Q: The target is a helix-turn-helix transcriptional regulator from Corynebacterium: MHPIIIDEDTGRRLFNTQECAAHIGVSPRTWANYHANNRTPTPVATWGKSAPLWDAEEVKHWHNNRPGSPIKK

The starting nanobody, numbered sequentially like the target, is: QVQLVESGGGLVQAEGSLRLSCLVSGDVFSRAVLGWYRQAPGKQREFVARILSYGTIYYADSVRGRFTISKDNSKKTLYLQMGSLQPEDTAVYYCRLLYNRYYWGQGTQVTVSS

Structure prediction before any mutation:
Amino acid sequence: MHPIIIDEDTGRRLFNTQECAAHIGVSPRTWANYHANNRTPTPVATWGKSAPLWDAEEVKHWHNNRPGSPIKK
Amino acid sequence: QVQLVESGGGLVQAEGSLRLSCLVSGDVFSRAVLGWYRQAPGKQREFVARILSYGTIYYADSVRGRFTISKDNSKKTLYLQMGSLQPEDTAVYYCRLLYNRYYWGQGTQVTVSS
């Protein structure tokens, strides 16, 4: 069992860079490059000063419906 | 240089409706994570609603089914449609934008009379 990150406002699971990368099957550096080029969802939180966190369900949905898709029914 | 300006607050009777607006300056609006928070007198600021960059929406349990968050990218405006208002919804409502860092509006007062 690994510790997980939960958004205290919404109660939703958050992913760090490594978790995002693992979920979609890329390296953390590849995920970071996607983020730097505005090709990921926008992070919903920051850990410490600058470590981005993503909404896990949005990353999953984004991955399944890549890219630029609006809300799916 | 992101600026957020809320409007649309006021006094309304219980069971009434209001629509809040948040006008955002700057080019980051369409990519930003946007939300509404509120603070009643003597209480901590609390989450109300959030719309994520790919359109996912979350609500606080206390407002789910009564409030609707939406946005218009062409007008750079975030909205909160509030229905079935109750006295406990009385608070200052703030919009928040997250893109690399947090930005807050100055707030708009909503007062719901019994």
């Amino acid at each position: 069992m690994h510790p997980i990150i939960i958004d205290e406002d919404t109660g939703r699971r958050l992913f760090n860079t490594q978790e995002c990368a693992a979920h979609i099957g890329v390296s953390p550096r590849t995920w970071a490059n996607y983020h730097a080029n505005n090709r990921t969802p926008t992070p919903v939180a920051t850990w410490g000063k600058s470590a981005p966190l993503w909404d896990a369900e949005e990353v999953k949905h984004w991955h399944n419906n890549r890219p630029g898709s609006p809300i799916k029914k | 240089q992101v600026q957020l300006v809320e409007s649309g607050g006021g006094l309304v009777q219980a069971e009434g409706s209001l629509r809040l607006s948040c006008l955002v300056s700057g080019d980051v609006f369409s990519r930003a994570v946007l939300g509404w928070y509120r603070q009643a007198p003597g209480k901590q600021r609390e989450f109300v609603a959030r719309i994520l960059s790919y359109g996912t929406i979350y609500y606080a349990d206390s407002v789910r089914g009564r409030f609707t968050i939406s946005k218009d990218n062409s007008k750079k405006t975030l909205y909160l449609q509030m229905g079935s208002l109750q006295p406990e919804d009385t608070a200052v409502y703030y919009c928040r934008l997250l893109y690399n860092r947090y930005y807050w509006g100055q707030g708009t007062q909503v007062t719901v009379s019994s």

A: All structures and outcomes here come from prediction rather than measurement.

Q: Do R to N at position 31, S to I at 53 and L to Y at 98 give this binder better predicted affinity?

A: No, far poorer. In the starting binder, R31 in CDR1 and S53 in CDR2 hydrogen-bond to the backbone of target T40 and T42 respectively, while L98 in CDR3 rests on target V44. The mutant cannot be placed reliably, so no single substitution can be blamed.

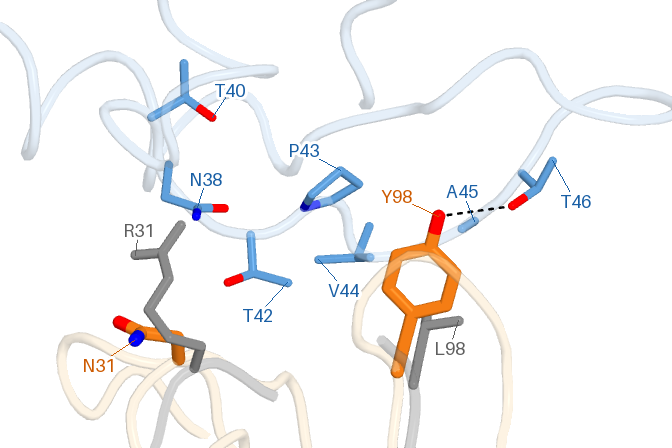
Substitutions L to Y at position 98 and R to N at 31 (old gray, new orange), with target N38, T40, T42 and V44 (blue). Each close-up shows one of several predicted models, with close polar atoms joined by dashes; the text follows the consensus of the predictions, so the two can differ.

Q: What is the predicted binding consequence of Y to I at position 58?

A: Improvement, so this becomes the parent sequence. Isoleucine keeps this CDR2 position against target T10 and R12 but gives up tyrosine's packing and hydrogen bond with target D55. That bond appears dispensable, though the contacts don't explain the gain.

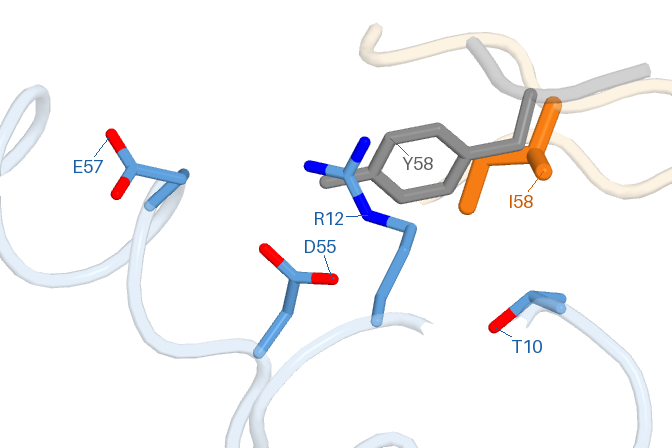
Y to I at position 58, with target T10, R12 and D55.

Q: How does predicted binding shift with R to P at position 50, L to R at 52 and Y to D at 99?

A: Sharply downward, with no dependable model of the complex. The parent's R50 forms salt bridges with target D7 and D9, L52 lies against target V44, D55 and E58, and Y99 hydrogen-bonds to target N38. Removing the charge at 50 is one plausible cause.

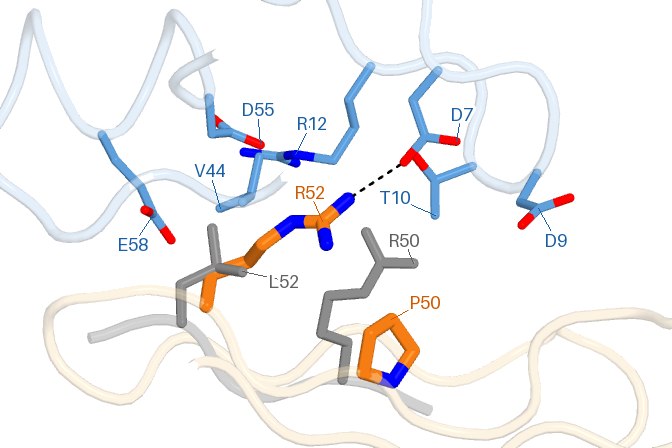
L to R at position 52 and R to P at 50, with target D7, D9, V44 and E58.

Q: Is it correct that L to T at position 52, S to L at 53 and Y to T at 99 beat the parent sequence in predicted binding?

A: Incorrect; the mutant underperforms. Binder T52 hydrogen-bonds to target E58 but leaves V44 and D55. Binder L53 has no hydroxyl for the target's T42 backbone, and the short T99 makes no lasting contact. New bonds to target W62 and E58 apparently fail to compensate.

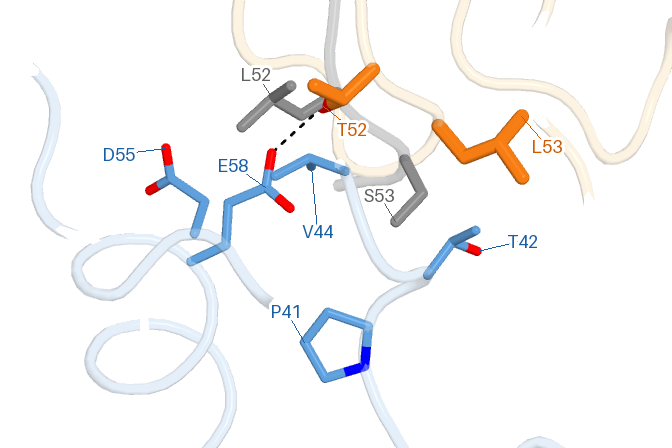
L to T at position 52 and S to L at 53, with target T42, V44, D55 and E58.

Q: Do R to G at position 31 and L to K at 52 improve predicted affinity?

A: No, it is far poorer, and the binder's placement is uncertain. Glycine removes the side chain that reaches target N38 and T40, while lysine brings charge beside the target's nonpolar V44. Either could hurt.

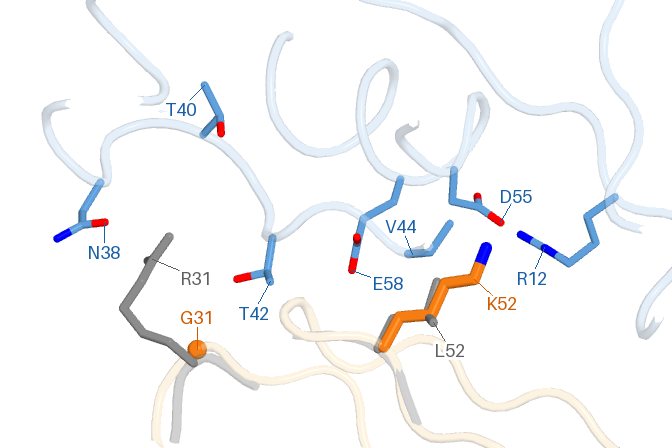
L to K at position 52 and R to G at 31, overlaid on the parent's pose, with target N38, T40, V44 and E58.

Q: What word sums up the predicted effect of V to I at position 28 and S to T at 53?

A: Decline. Neither residue at CDR1 position 28 steadily touches the target, and binder T53 retains the bond to target T42. Binder Y99 slips off that threonine while framework Y37 settles against target D9, leaving no clear explanation.

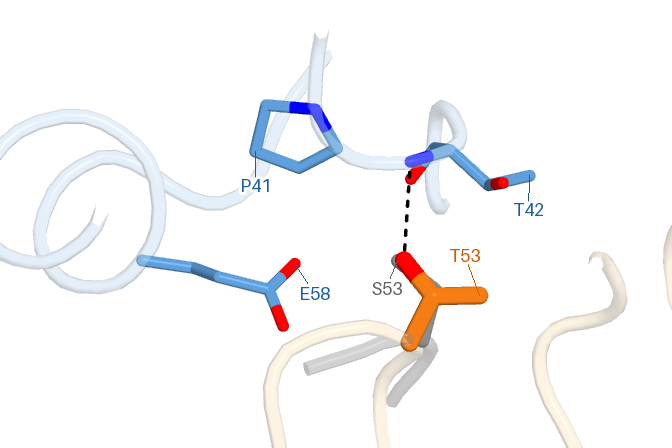
S to T at position 53, with target P41, T42 and E58.

Q: Does modelled binding shift with V to L at position 33?

A: It shifts far downward. This CDR1 valine touches both target T42 and V44; leucine keeps only V44, and binder Y99 also loses target T42. Both side chains are hydrophobic, so shape probably matters, perhaps valine's branching next to the backbone.

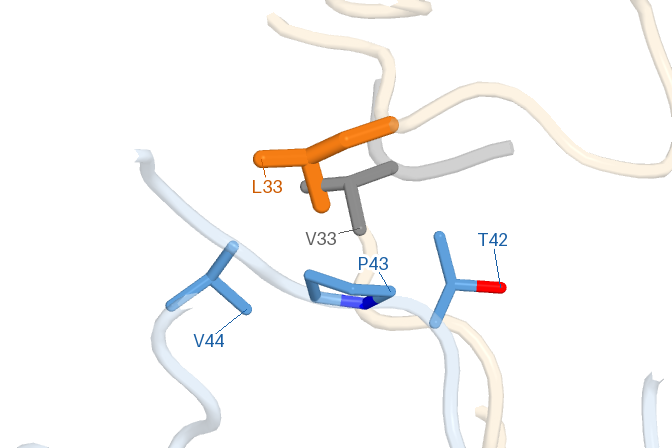
V to L at position 33, with target T42, P43 and V44.

Q: Is a mutant with V to N at position 33, L to R at 52 and Y to M at 54 predicted to outperform the parent sequence?

A: No, it underperforms badly and yields no trustworthy pose. Both 33 and 52 turn polar where they cover target V44, and 54 loses the ring lying against target P41, E58 and W62. Disrupted nonpolar packing is a reasonable guess.

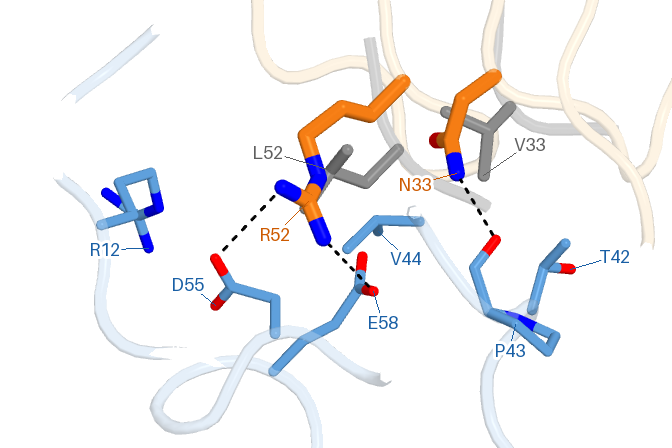
L to R at position 52 and V to N at 33, with target T42, V44, D55 and E58.

Q: Do Y to I at position 54 and L to Y at 98 give better predicted affinity?

A: Yes, far better, and both enter the parent sequence. Binder I54 preserves the contacts with target P41, E58 and W62. Where leucine reaches only target V44, Y98 spans target P43, V44 and A45 and hydrogen-bonds to T46 at both backbone and side chain. That wider coverage may help, but neither substitution is tested alone, and Y98 also appears in the unsuccessful first mutant.

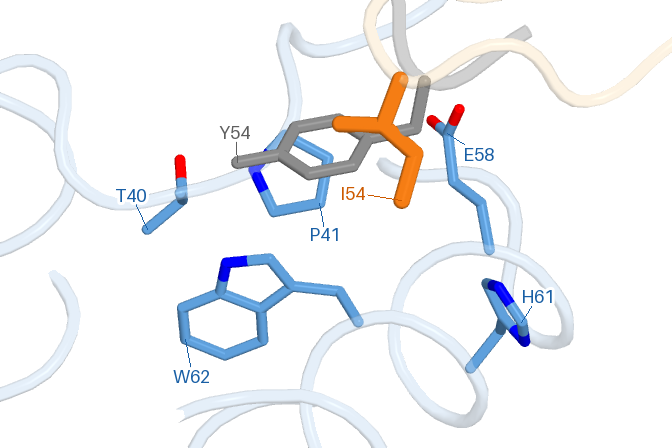
Y to I at position 54, with target P41, E58 and W62.

Q: What do R to S at position 31 and L to N at 52 do to predicted binding?

A: Decline, and a large one. Binder S31 loses target N38 and only grazes T42, while binder N52 bonds to target E58 but abandons V44 and D55. The binder's R50 also loses target D9, and S53 its bond to target T42, suggesting a wider disturbance.

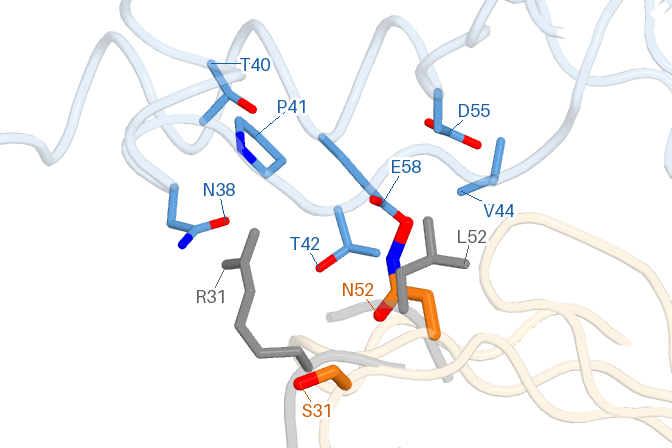
L to N at position 52 and R to S at 31, with target N38, T42, V44 and E58.

Q: Which way, if any, does predicted binding move with I to P at position 54, Y to G at 98 and Y to S at 102?

A: Steeply downward. Binder P54 loses target W62 and lacks the backbone NH to bond with target E58. Glycine leaves target P43 through T46 uncovered, and binder S53 detaches from target T42. These losses probably outweigh that of binder Y102, which only brushes the target.

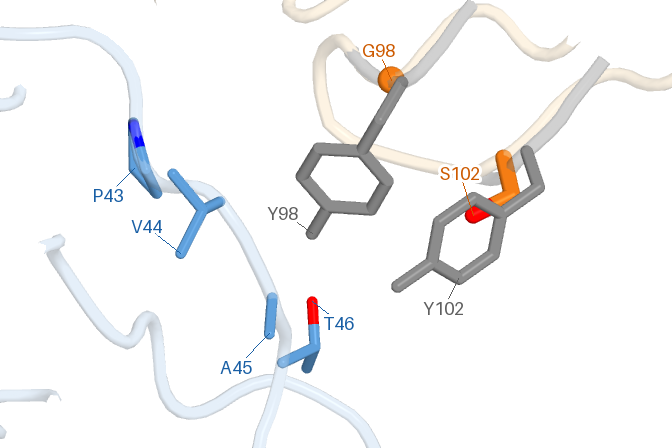
Y to G at position 98 and Y to S at 102, with target P43 through T46.

Q: Is it correct that V to T at position 33 with G to W at 55 outdoes the parent sequence in modelled binding?

A: Incorrect; it falls far short. Binder T33 trades packing on target T42 and V44 for a bond to the P43 backbone. The bulky W55 in CDR2 reaches target H61, but binder S53 leaves target T42 and bonds to E58. Losing hold of the target's T42 loop may be the cost.

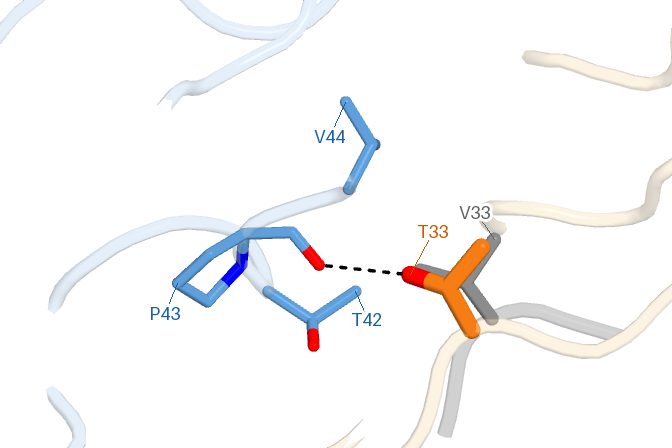
V to T at position 33, with target T42, P43 and V44.

Q: Do S to P at position 53 and I to V at 54 raise predicted affinity?

A: No, it is much poorer. Proline cannot make serine's bond to target T42, and the smaller valine loses target P41 and W62 along with the backbone bond to E58. Binder R31, V33 and L52 also lose contacts, so the effect seems to spread.

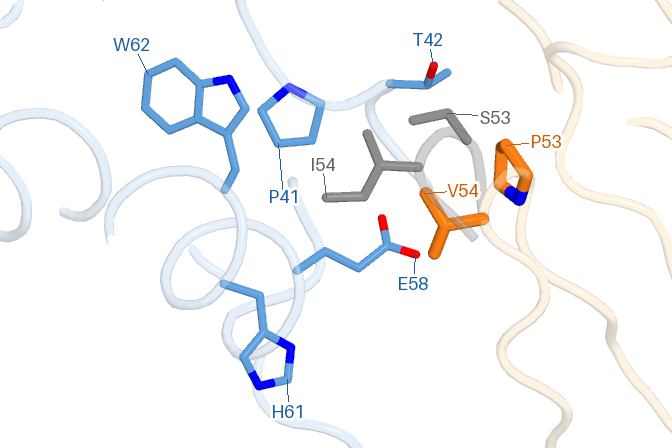
I to V at position 54 and S to P at 53, with target P41, T42, E58 and W62.

Q: What is the predicted consequence of Y to M at position 98?

A: None to speak of, so the parent keeps Y98. Methionine covers target V44 and A45 without bonding to T46, and binder S53 gains a backbone bond to target E58. Packing along this target strand may matter more than tyrosine's hydrogen bonds.

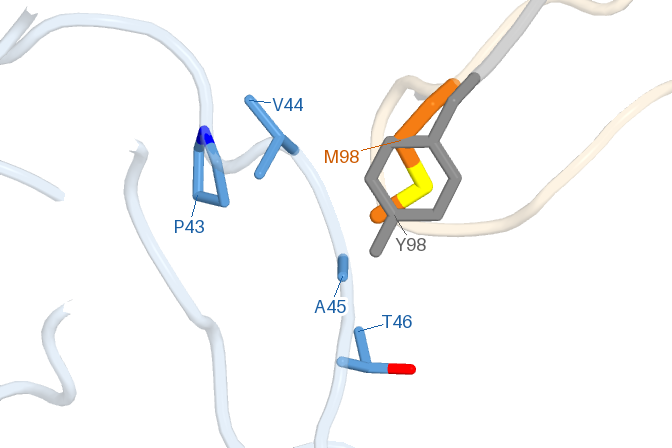
Y to M at position 98, with target P43 through T46.

Q: How does computed binding shift with R to Q at position 50, S to F at 53 and G to D at 55?

A: Far downward. Neutral Q50 forfeits the salt bridges to target D7 and D9, and F53 lies against target P41 and T42 without serine's bond to the latter. The binder's new aspartate also brings negative charge near target E58. Each could contribute.

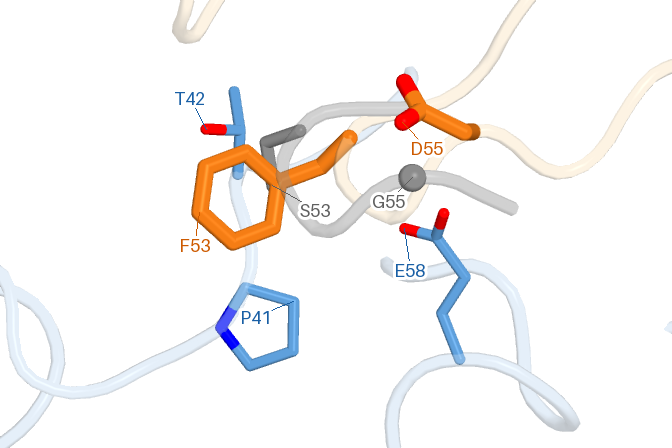
S to F at position 53 and G to D at 55, with target P41, T42 and E58.

Q: Are R to Q at position 31, I to L at 54 and Y to M at 98 predicted to outperform the parent sequence?

A: No, performance is on par, and the parent stays. Binder Q31 loses target N38 but keeps its backbone bond to T42, L54 reproduces isoleucine's contacts, and M98 again covers target V44 and A45. Enough of the interface seems to survive, although binder L52 leaves target V44.

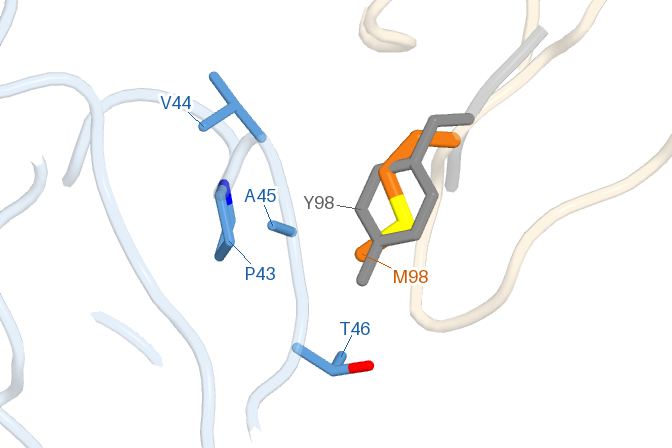
Y to M at position 98, with target P43, V44, A45 and T46.

Q: Do V to G at position 33 and T to H at 56 give better expected affinity?

A: No, far poorer. H56 in CDR2 gains packing against target E58 and H61, but glycine has no side chain for target T42 and V44. The added contacts apparently cannot make up for that gap.

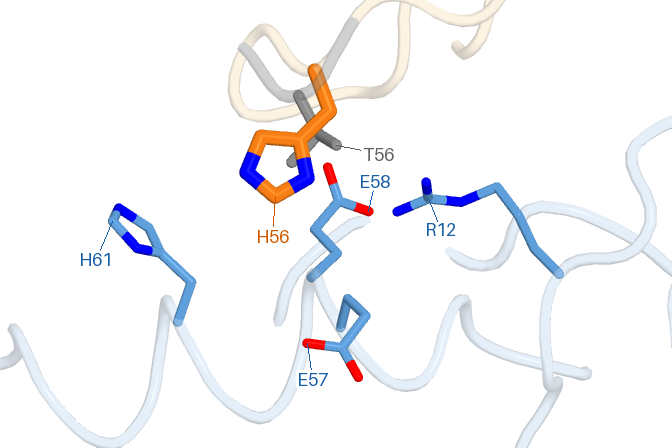
T to H at position 56, with target R12, E58 and H61.

Q: What word describes predicted binding after R to K at position 50?

A: Decline. Lysine keeps the charge but pairs only with target D7, whereas arginine's broad, forked tip also engages D9. Binder Y37 and V33 lose packing on target D9 and T42 respectively. Charge alone appears insufficient.

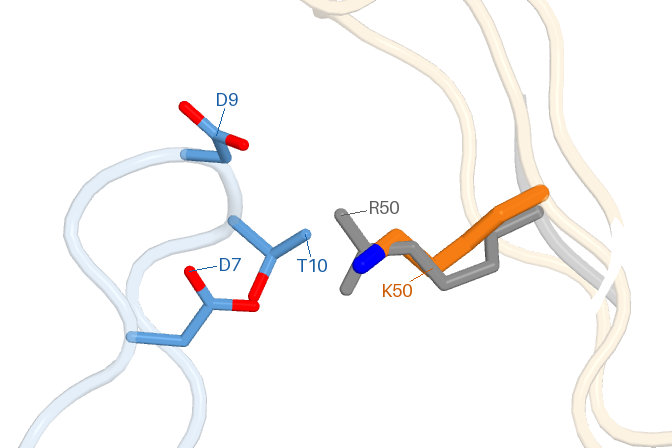
R to K at position 50, with target D7, D9 and T10.

Q: How does predicted binding shift with V to I at position 33, T to I at 56 and Y to E at 102?

A: Upward, and all three join the parent sequence. Binder I33, branched like valine, holds target T42 and V44. Binder I56 turns a glancing contact with target E58 into packing, while E102 makes no stable contact. The binder's S53 adds bonds to target E58, though L52 leaves target V44. Closer engagement of E58 may help, but the credit cannot be divided.

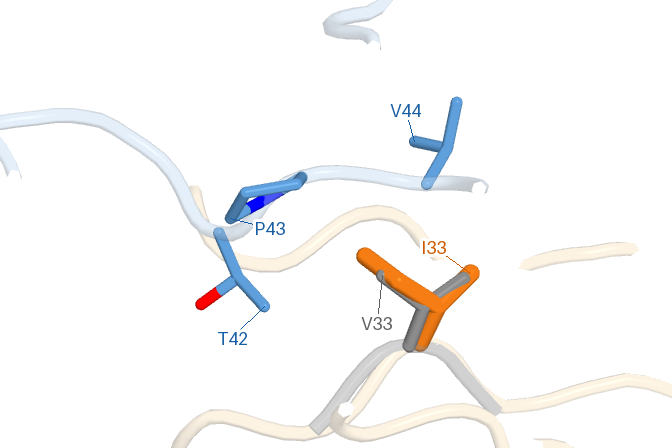
V to I at position 33, with target T42, P43 and V44.

Q: Which design is best overall?

A: The one with I33, I54, I56, I58, Y98 and E102, which has a confidently modelled interface and is predicted to bind far better than the start: QVQLVESGGGLVQAEGSLRLSCLVSGDVFSRAILGWYRQAPGKQREFVARILSIGIIIYADSVRGRFTISKDNSKKTLYLQMGSLQPEDTAVYYCRLYYNREYWGQGTQVTVSS

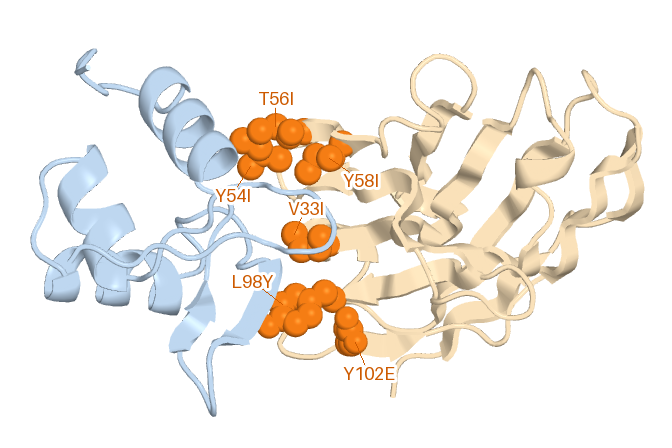
The whole final complex, with the target pale blue, the binder pale orange and the substituted side chains as orange spheres.

Q: What does this target want from a binder?

A: The predictions favor a close fit along target P41 through T46: valine or isoleucine at binder position 33, serine at 53 to bond with the target's T42 backbone, and tyrosine or methionine at 98. They favor arginine at 50 for target D7 and D9, with framework Y37 and F47 alongside. Against the target helix bearing E58 and W62, they favor leucine at 52 and isoleucine or leucine at 54. Isoleucine suits binder position 58 and, with accompanying substitutions, 56, while 31 accepts arginine or, in one combination, glutamine.

They argue against leucine at 33 and lysine at 50. Less certainly, since these substitutions come in groups, they disfavor glycine or polar residues at 33, polar or charged residues at 52, proline in CDR2, and replacing S53.